Recognition of a Chlorobiales J domain-containing protein by a minibinder

The binder covered a mostly helical face of a J domain-containing protein from Chlorobiales, where lysines lay among aromatic side chains, and an adjoining loop bearing a histidine-proline-aspartate motif.

The target sequence: MSQKNYYDLFGLSEKLNIDAKDLQKRFYALSKAVHPDFHQTATGAEQAASLDASSELNQAFLTLKDRDKRLTYVITQYLGDLTDAEKKQTPPELLMQLMEIREKLEAFKHGKDDALKSDLAGDSDALQHTQRSIDQAIDDLMTKFDATEAPDAKRQTLAEIRKLMLRKNYLRSLITTIQTELNPSEL

The starting binder, a two-helix design of 63 residues: MTEQQRRFVEHLISQYRFVQKQNAEALAEAEARGDPEADVQELKDNMPDGTEFYAEKIRQVLS

Here is the predicted structure of the unmutated complex.
Amino acid sequence: MSQKNYYDLFGLSEKLNIDAKDLQKRFYALSKAVHPDFHQTATGAEQAASLDASSELNQAFLTLKDRDKRLTYVITQYLGDLTDAEKKQTPPELLMQLMEIREKLEAFKHGKDDALKSDLAGDSDALQHTQRSIDQAIDDLMTKFDATEAPDAKRQTLAEIRKLMLRKNYLRSLITTIQTELNPSEL
Amino acid sequence: MTEQQRRFVEHLISQYRFVQKQNAEALAEAEARGDPEADVQELKDNMPDGTEFYAEKIRQVLS
């Protein structure tokens, strides 16, 4: 049951770009079809298997429906999981920018200066712009993946996407930290 | 009502709530995007009428 590829459950080709209306239509049809018929499930084991199938269908739908969950699912299928240490690494290309921003945040904590607040807000805006650029690059790579047939090229494209997703997640964490420090009284 | 019947009914209620949540989220997202009226109508046309379907399934369990 849990060995099935989620795309196979919906009868879909393994594309990173999915038609959301088509996925939802397939989910509704399958959700009706997989409901256990109480009078046809003769044993507790058969009933449990039917309920497990229904739960797996729901999980598959939630995973494929969400762009980032879908990306993580496919990346894990091809490349496996990263270690906890690999997930926590600071992207090297961001290190100097991140150290500079952290220094400003420490100074702001000690002396809530309006000029420093404005400077940090600008940093937050620049990081958000970088996130949008990362999202565009991921979208382009998703289209490249969908047009790629060779397994080695597919893995290589997914490795590029994984790198960008880790960078995006780190930037999101930093942006949240900046915004929380700048606007604690607005909660 | 047997314990097997109770578990099956609880599953059907849980699945009904899940489907209702997905329907509401899909409509809310379409409205937030400003989707064309025809696309919103197609979305509604593909949504299950969950109340009647799950109510009938529950009646079958209890019959």

All structures and binding effects described here were computed, and only experiments could confirm them. Each candidate was made from the current lead, the best design up to that point, and compared with it.

With p.Glu31Lys, the binder's engagement with the target was predicted to be roughly preserved. Neither side chain made a steady target contact from this site in the first helix, which probably explained why the charge reversal was tolerated. The mutation was not kept.

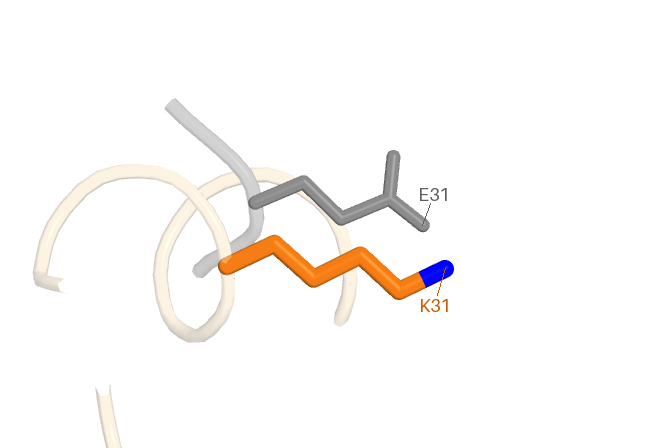
The site of p.Glu31Lys, with the old side chain gray and the new one orange; target residues, blue elsewhere, were too distant to draw. Here and below, any dashes link polar atoms that lie close in one sampled model; the text goes by what most predictions agree on, which may be fewer bonds.

With p.Phe18His, predicted binding suffered greatly. In the first helix, Phe18 had rested against target Phe27, Asn58 and Leu62, and the smaller, more polar histidine presumably suited this largely hydrophobic patch poorly. The candidate could not be placed reliably and was dropped.

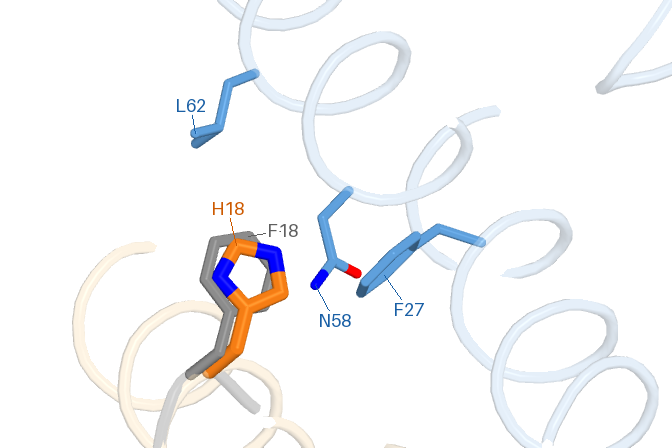
The p.Phe18His variant laid onto the earlier pose, beside target Phe27, Asn58 and Leu62.

The computed effect of p.Gln4Arg + p.Tyr54Met was favorable, and this candidate became the current lead. Near the binder's amino terminus, the longer Arg4 kept the contact with target Phe38 and also reached Gln47. In the second helix, Met54 gave up tyrosine's glancing contact with target His35. Binder Glu29 and Asp35 gained salt bridges to target Lys65 and Lys21, respectively. Neither mutation could be credited alone.

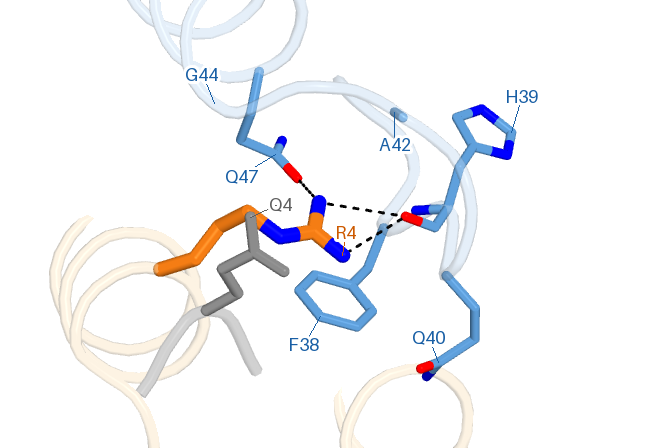
The p.Gln4Arg site, with target residues including Phe38, Gly44 and Gln47.

For p.Asn23Leu, the predicted outlook was strongly negative. Asn23, in the first helix, had hydrogen-bonded to target Tyr28. Leucine's side chain offered no such bond, suggesting that a polar group mattered here. The candidate had no dependable pose and was set aside.

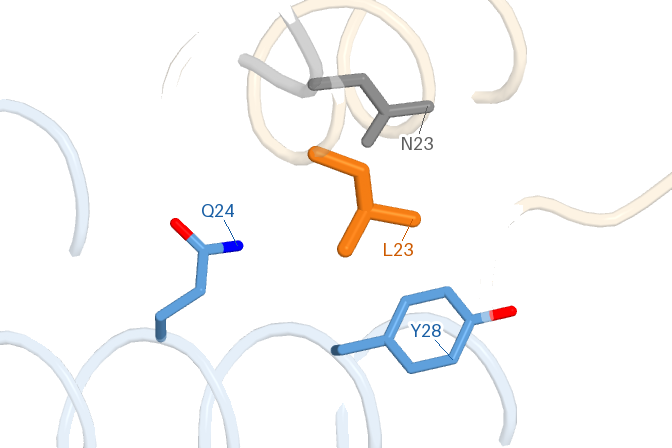
The p.Asn23Leu site beside target Gln24 and Tyr28.

When the binder took on p.Gln60Asn + p.Val61Thr, its engagement was expected to be severely impaired. At the end of the second helix, Gln60 had hydrogen-bonded to the backbone of target Phe38, and Val61 had packed against that residue. Shorter reach, added polarity or both may have been responsible. With its placement uncertain, the candidate was dropped.

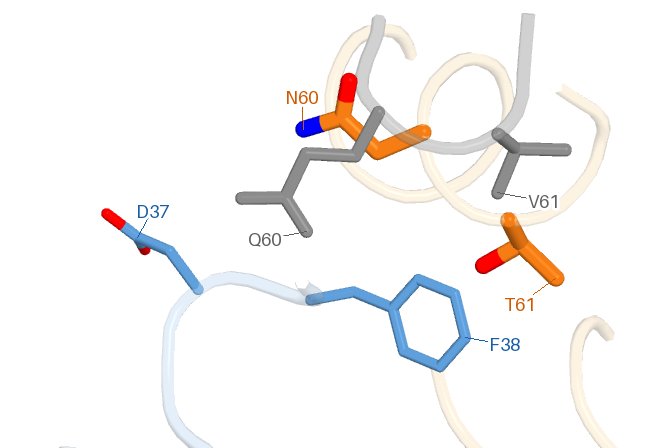
The sites of p.Gln60Asn + p.Val61Thr beside target Asp37 and Phe38.

With p.Ala28Glu + p.Pro36Ser, modelled binding improved, and both mutations were kept. Neither position, one in the first helix and one in the connecting loop, touched the target steadily before or after, so contacts did not explain the gain.

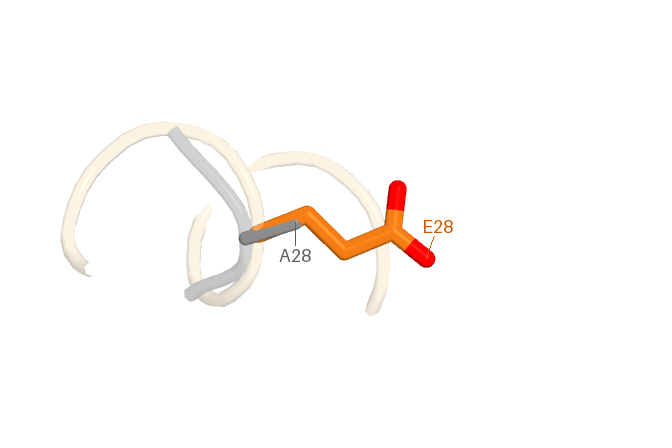
The p.Ala28Glu site, with no target residue near enough to draw.

The predicted effect of p.Asn46Met + p.Met54Tyr, both in the second helix, was unfavorable. Position 46 traded a backbone hydrogen bond with target Lys32 for packing against Lys25 and Tyr28, while Tyr54 met target His35. Binder Lys57 and Gln60 lost hydrogen bonds to the backbone of the target loop, perhaps outweighing the new packing. The pair was not adopted.

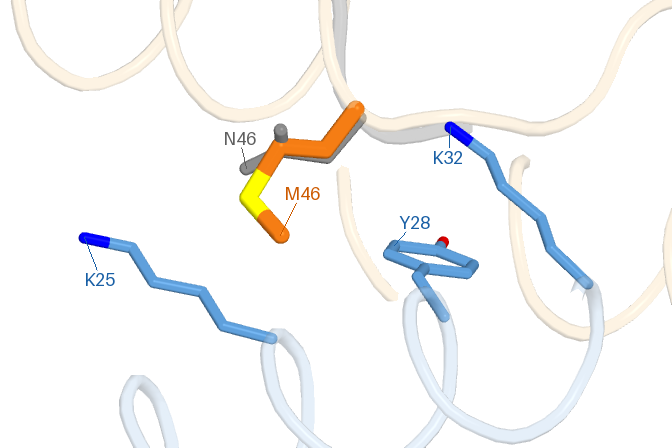
The p.Asn46Met site beside target Lys25, Tyr28 and Lys32.

For p.Asn23Leu + p.Glu29Arg, the computed outlook was strongly negative. These first-helix positions had supplied a hydrogen bond to target Tyr28 and a salt bridge to target Lys65. Arginine might have repelled that lysine, but p.Asn23Leu had already been very damaging alone. No convincing pose emerged, and the lead stood.

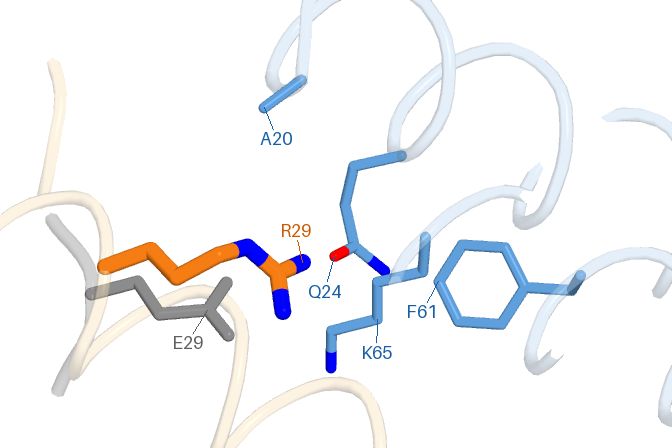
The p.Glu29Arg site, with the variant laid onto the earlier pose, near target Ala20, Gln24, Phe61 and Lys65.

With p.Phe18Tyr + p.Arg33Ile, engagement was predicted to be severely impaired. Replacing binder Arg33 removed a positive charge near target Lys21, seemingly a relief, while tyrosine added a hydroxyl to the ring that had met target Phe27, Asn58 and Leu62. That hydroxyl may have been poorly accommodated, though its effect was not isolated. The candidate lacked a reliable pose and was dropped.

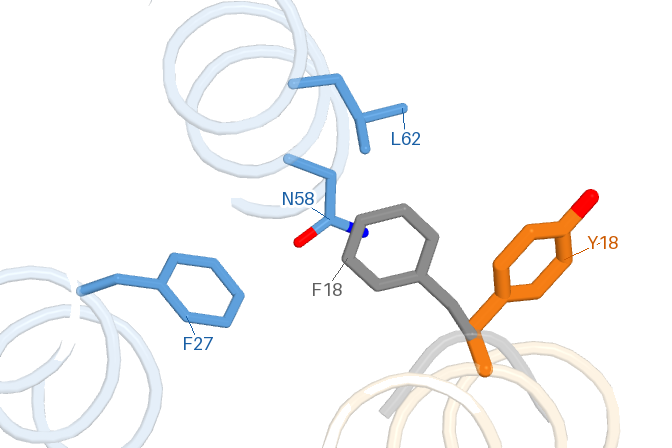
The p.Phe18Tyr site, with the variant laid onto the earlier pose, beside target Phe27, Asn58 and Leu62.

With p.Pro48Ile, predicted binding improved, giving a new lead. Pro48 had lain against target Tyr28 and Lys32, whereas isoleucine made no steady contact. Elsewhere, binder Val19 gained packing against target Phe27 and Tyr28, and binder Gln22 against Phe27, although the bonds from binder Asn23 to Tyr28 and from Glu29 to Lys65 were lost. Removing proline from the second helix may have let the binder settle differently against the aromatic patch.

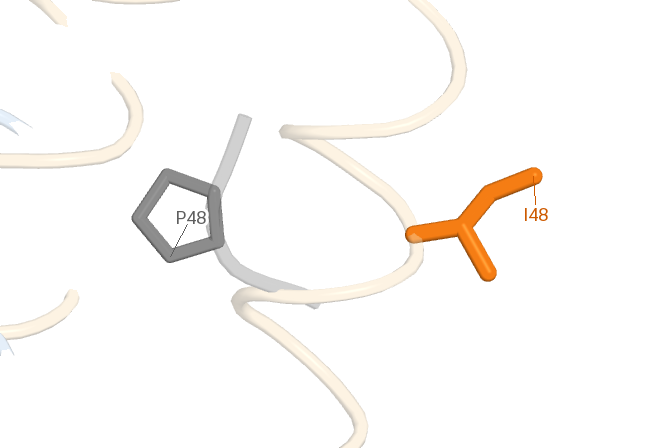
The p.Pro48Ile site, with the old binder laid onto the new pose and no target residue close enough to draw.

The computed effect of p.Met54Tyr alone was favorable, and the original tyrosine returned to the lead. Unlike methionine, it brushed target Ser31 and His35. The benefit may have been indirect: binder Lys57 gained a hydrogen bond to the backbone of target Pro36, Phe8 reached target Ser50, and Arg4 shifted from target Phe38 to Gly44. This cast suspicion on p.Asn46Met in the earlier pair, although the lead had since changed.

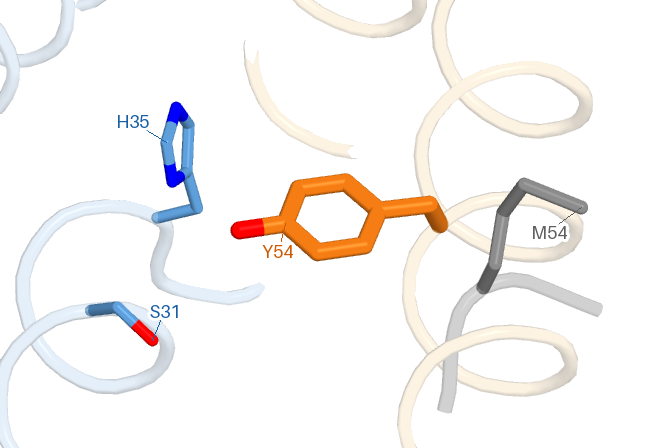
The p.Met54Tyr site beside target Ser31 and His35.

For p.Phe53Gln, the modelled outlook was negative, and the lead stood. From the second helix, Phe53 had packed against target Lys32 and His35, but glutamine kept only the lysine contact. A broad aromatic ring probably spanned the two better.

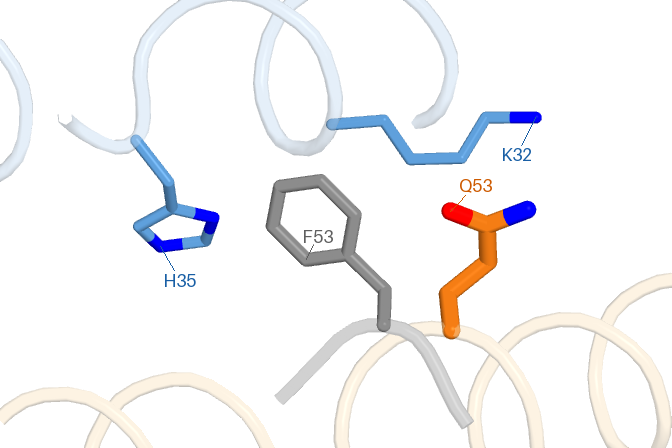
The p.Phe53Gln site beside target Lys32 and His35.

When the binder took on p.Asp49Trp, its engagement was expected to be greatly impaired. Asp49, in the second helix, had formed a hydrogen bond with target Tyr28 and a salt bridge with Lys32. Tryptophan merely grazed Tyr28, so bulk apparently could not replace those polar bonds. Aspartate was retained.

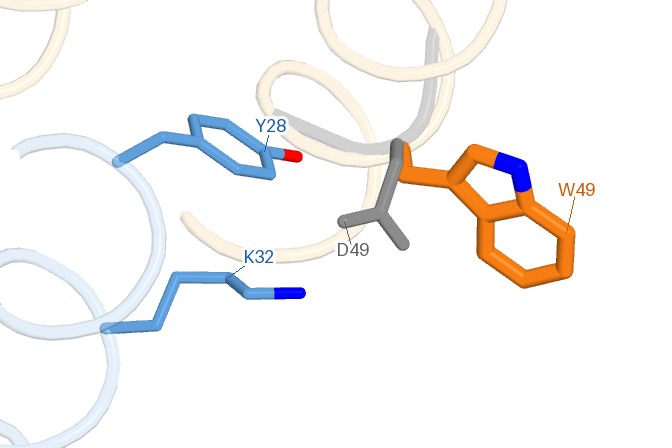
The p.Asp49Trp site beside target Tyr28 and Lys32.

With p.Glu25Asp + p.Leu43Phe, predicted binding suffered greatly, and neither mutation was kept. In the first helix, the shorter Asp25 lost the salt bridge to target Lys65. In the second, Phe43 packed against target Ala20, Lys21 and Gln24, where leucine had only skimmed Gln24. The lost bridge, a shift forced by the larger ring, or both could have been responsible.

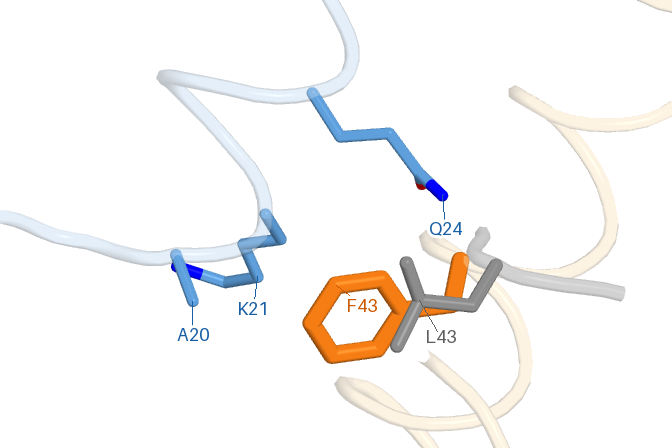
The p.Leu43Phe site, with the old binder laid onto the new pose, beside target Ala20, Lys21 and Gln24.

The computed effect of p.Phe18Arg was strongly unfavorable. A flexible, charged side chain replaced the ring that had met target Phe27, Asn58 and Leu62, and no trustworthy pose remained. Like the histidine and tyrosine candidates, this suggested a preference for a nonpolar ring, and Phe18 stayed.

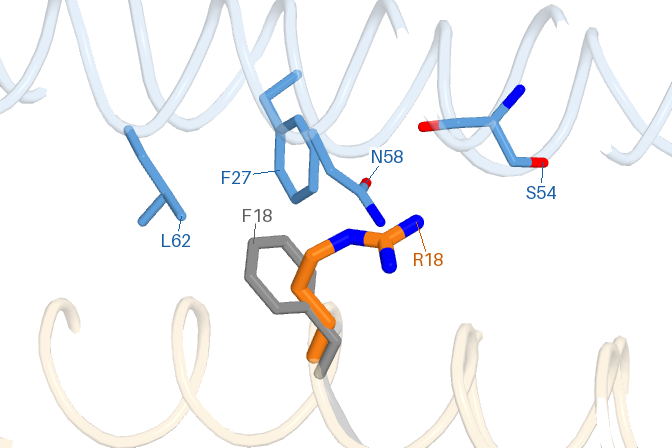
The p.Phe18Arg variant laid onto the earlier pose, beside target Phe27, Ser54, Asn58 and Leu62.

For p.Asp39Arg, the predicted outlook was negative. Early in the second helix, Asp39 had formed a salt bridge with target Lys21. Arginine still lay against that lysine but brought a like charge, the probable source of the penalty. The mutation was dropped.

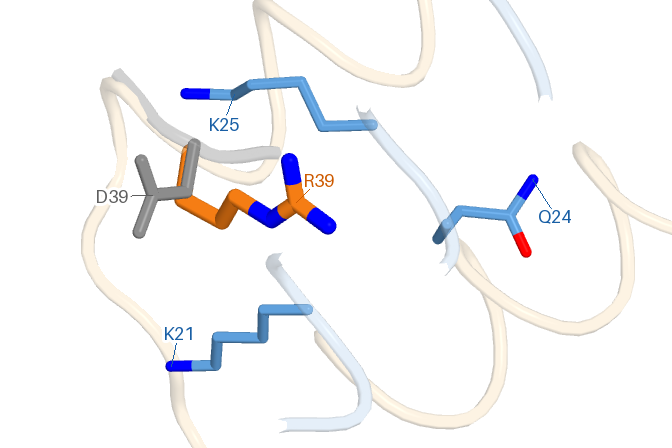
The p.Asp39Arg site beside target Lys21, Gln24 and Lys25.

With p.Gln15Lys + p.Glu42Tyr, engagement was predicted to be severely impaired. Gln15 in the first helix had hydrogen-bonded to target Asn58, and Glu42 in the second had paired with target Lys25. Disturbing either might have been costly, but the effects were not separated. The candidate could not be positioned with confidence and was set aside.

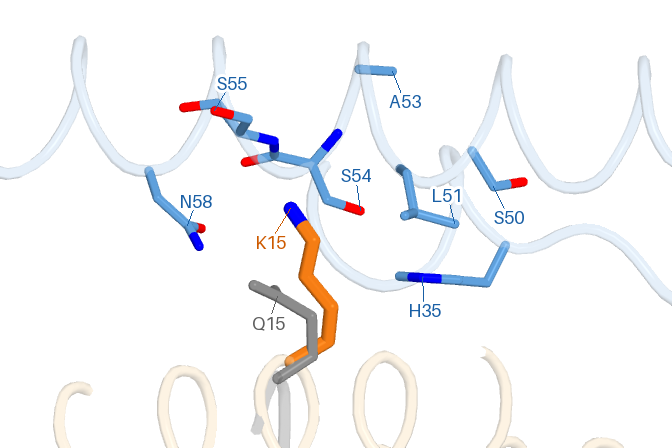
The p.Gln15Lys site, with the variant laid onto the earlier pose, among target residues including His35, Ser54 and Asn58.

The best design overall carried p.Gln4Arg + p.Ala28Glu + p.Pro36Ser + p.Pro48Ile. It had a confidently modelled interface and was predicted to bind far better than the starting design.

Its sequence: MTERQRRFVEHLISQYRFVQKQNAEALEEAEARGDSEADVQELKDNMIDGTEFYAEKIRQVLS

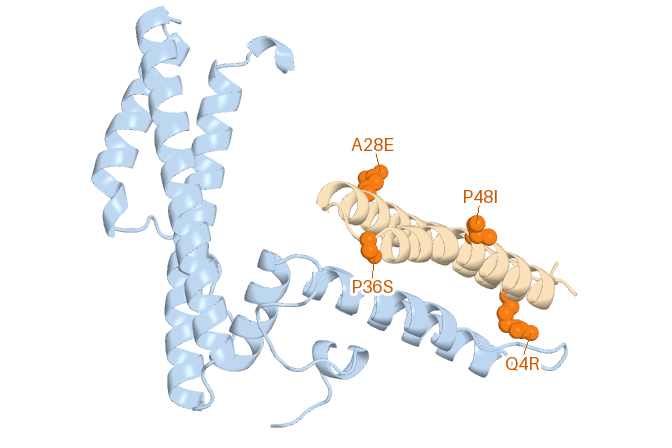
The final complex, with the target pale blue, the binder pale orange and the side chains that differed from the start as orange spheres.

The predictions favored a binder that covered the target's hydrophobic residues with nonpolar side chains: Phe18 against target Phe27 and Leu62, Phe53 against target His35 and the neighboring Lys32, and the untested Phe8 and Val19 against target Phe38 and Phe27, respectively. Around these they favored acids facing the target's lysines, most clearly Asp49 at Lys32 and Asp39 at Lys21, together with the polar amide of binder Asn23. Support for binder Glu25 at Lys65, Glu42 at Lys25, Gln15 at Asn58, and Arg4 and Gln60 near the target loop came only from paired mutations.

They also favored isoleucine over proline at binder position 48 and, in that setting, tyrosine over methionine at 54, despite little direct contact. They disfavored polar or charged replacements for Phe18 and Phe53, leucine at 23, and exchanging a lysine-facing acid for a positive or bulky side chain.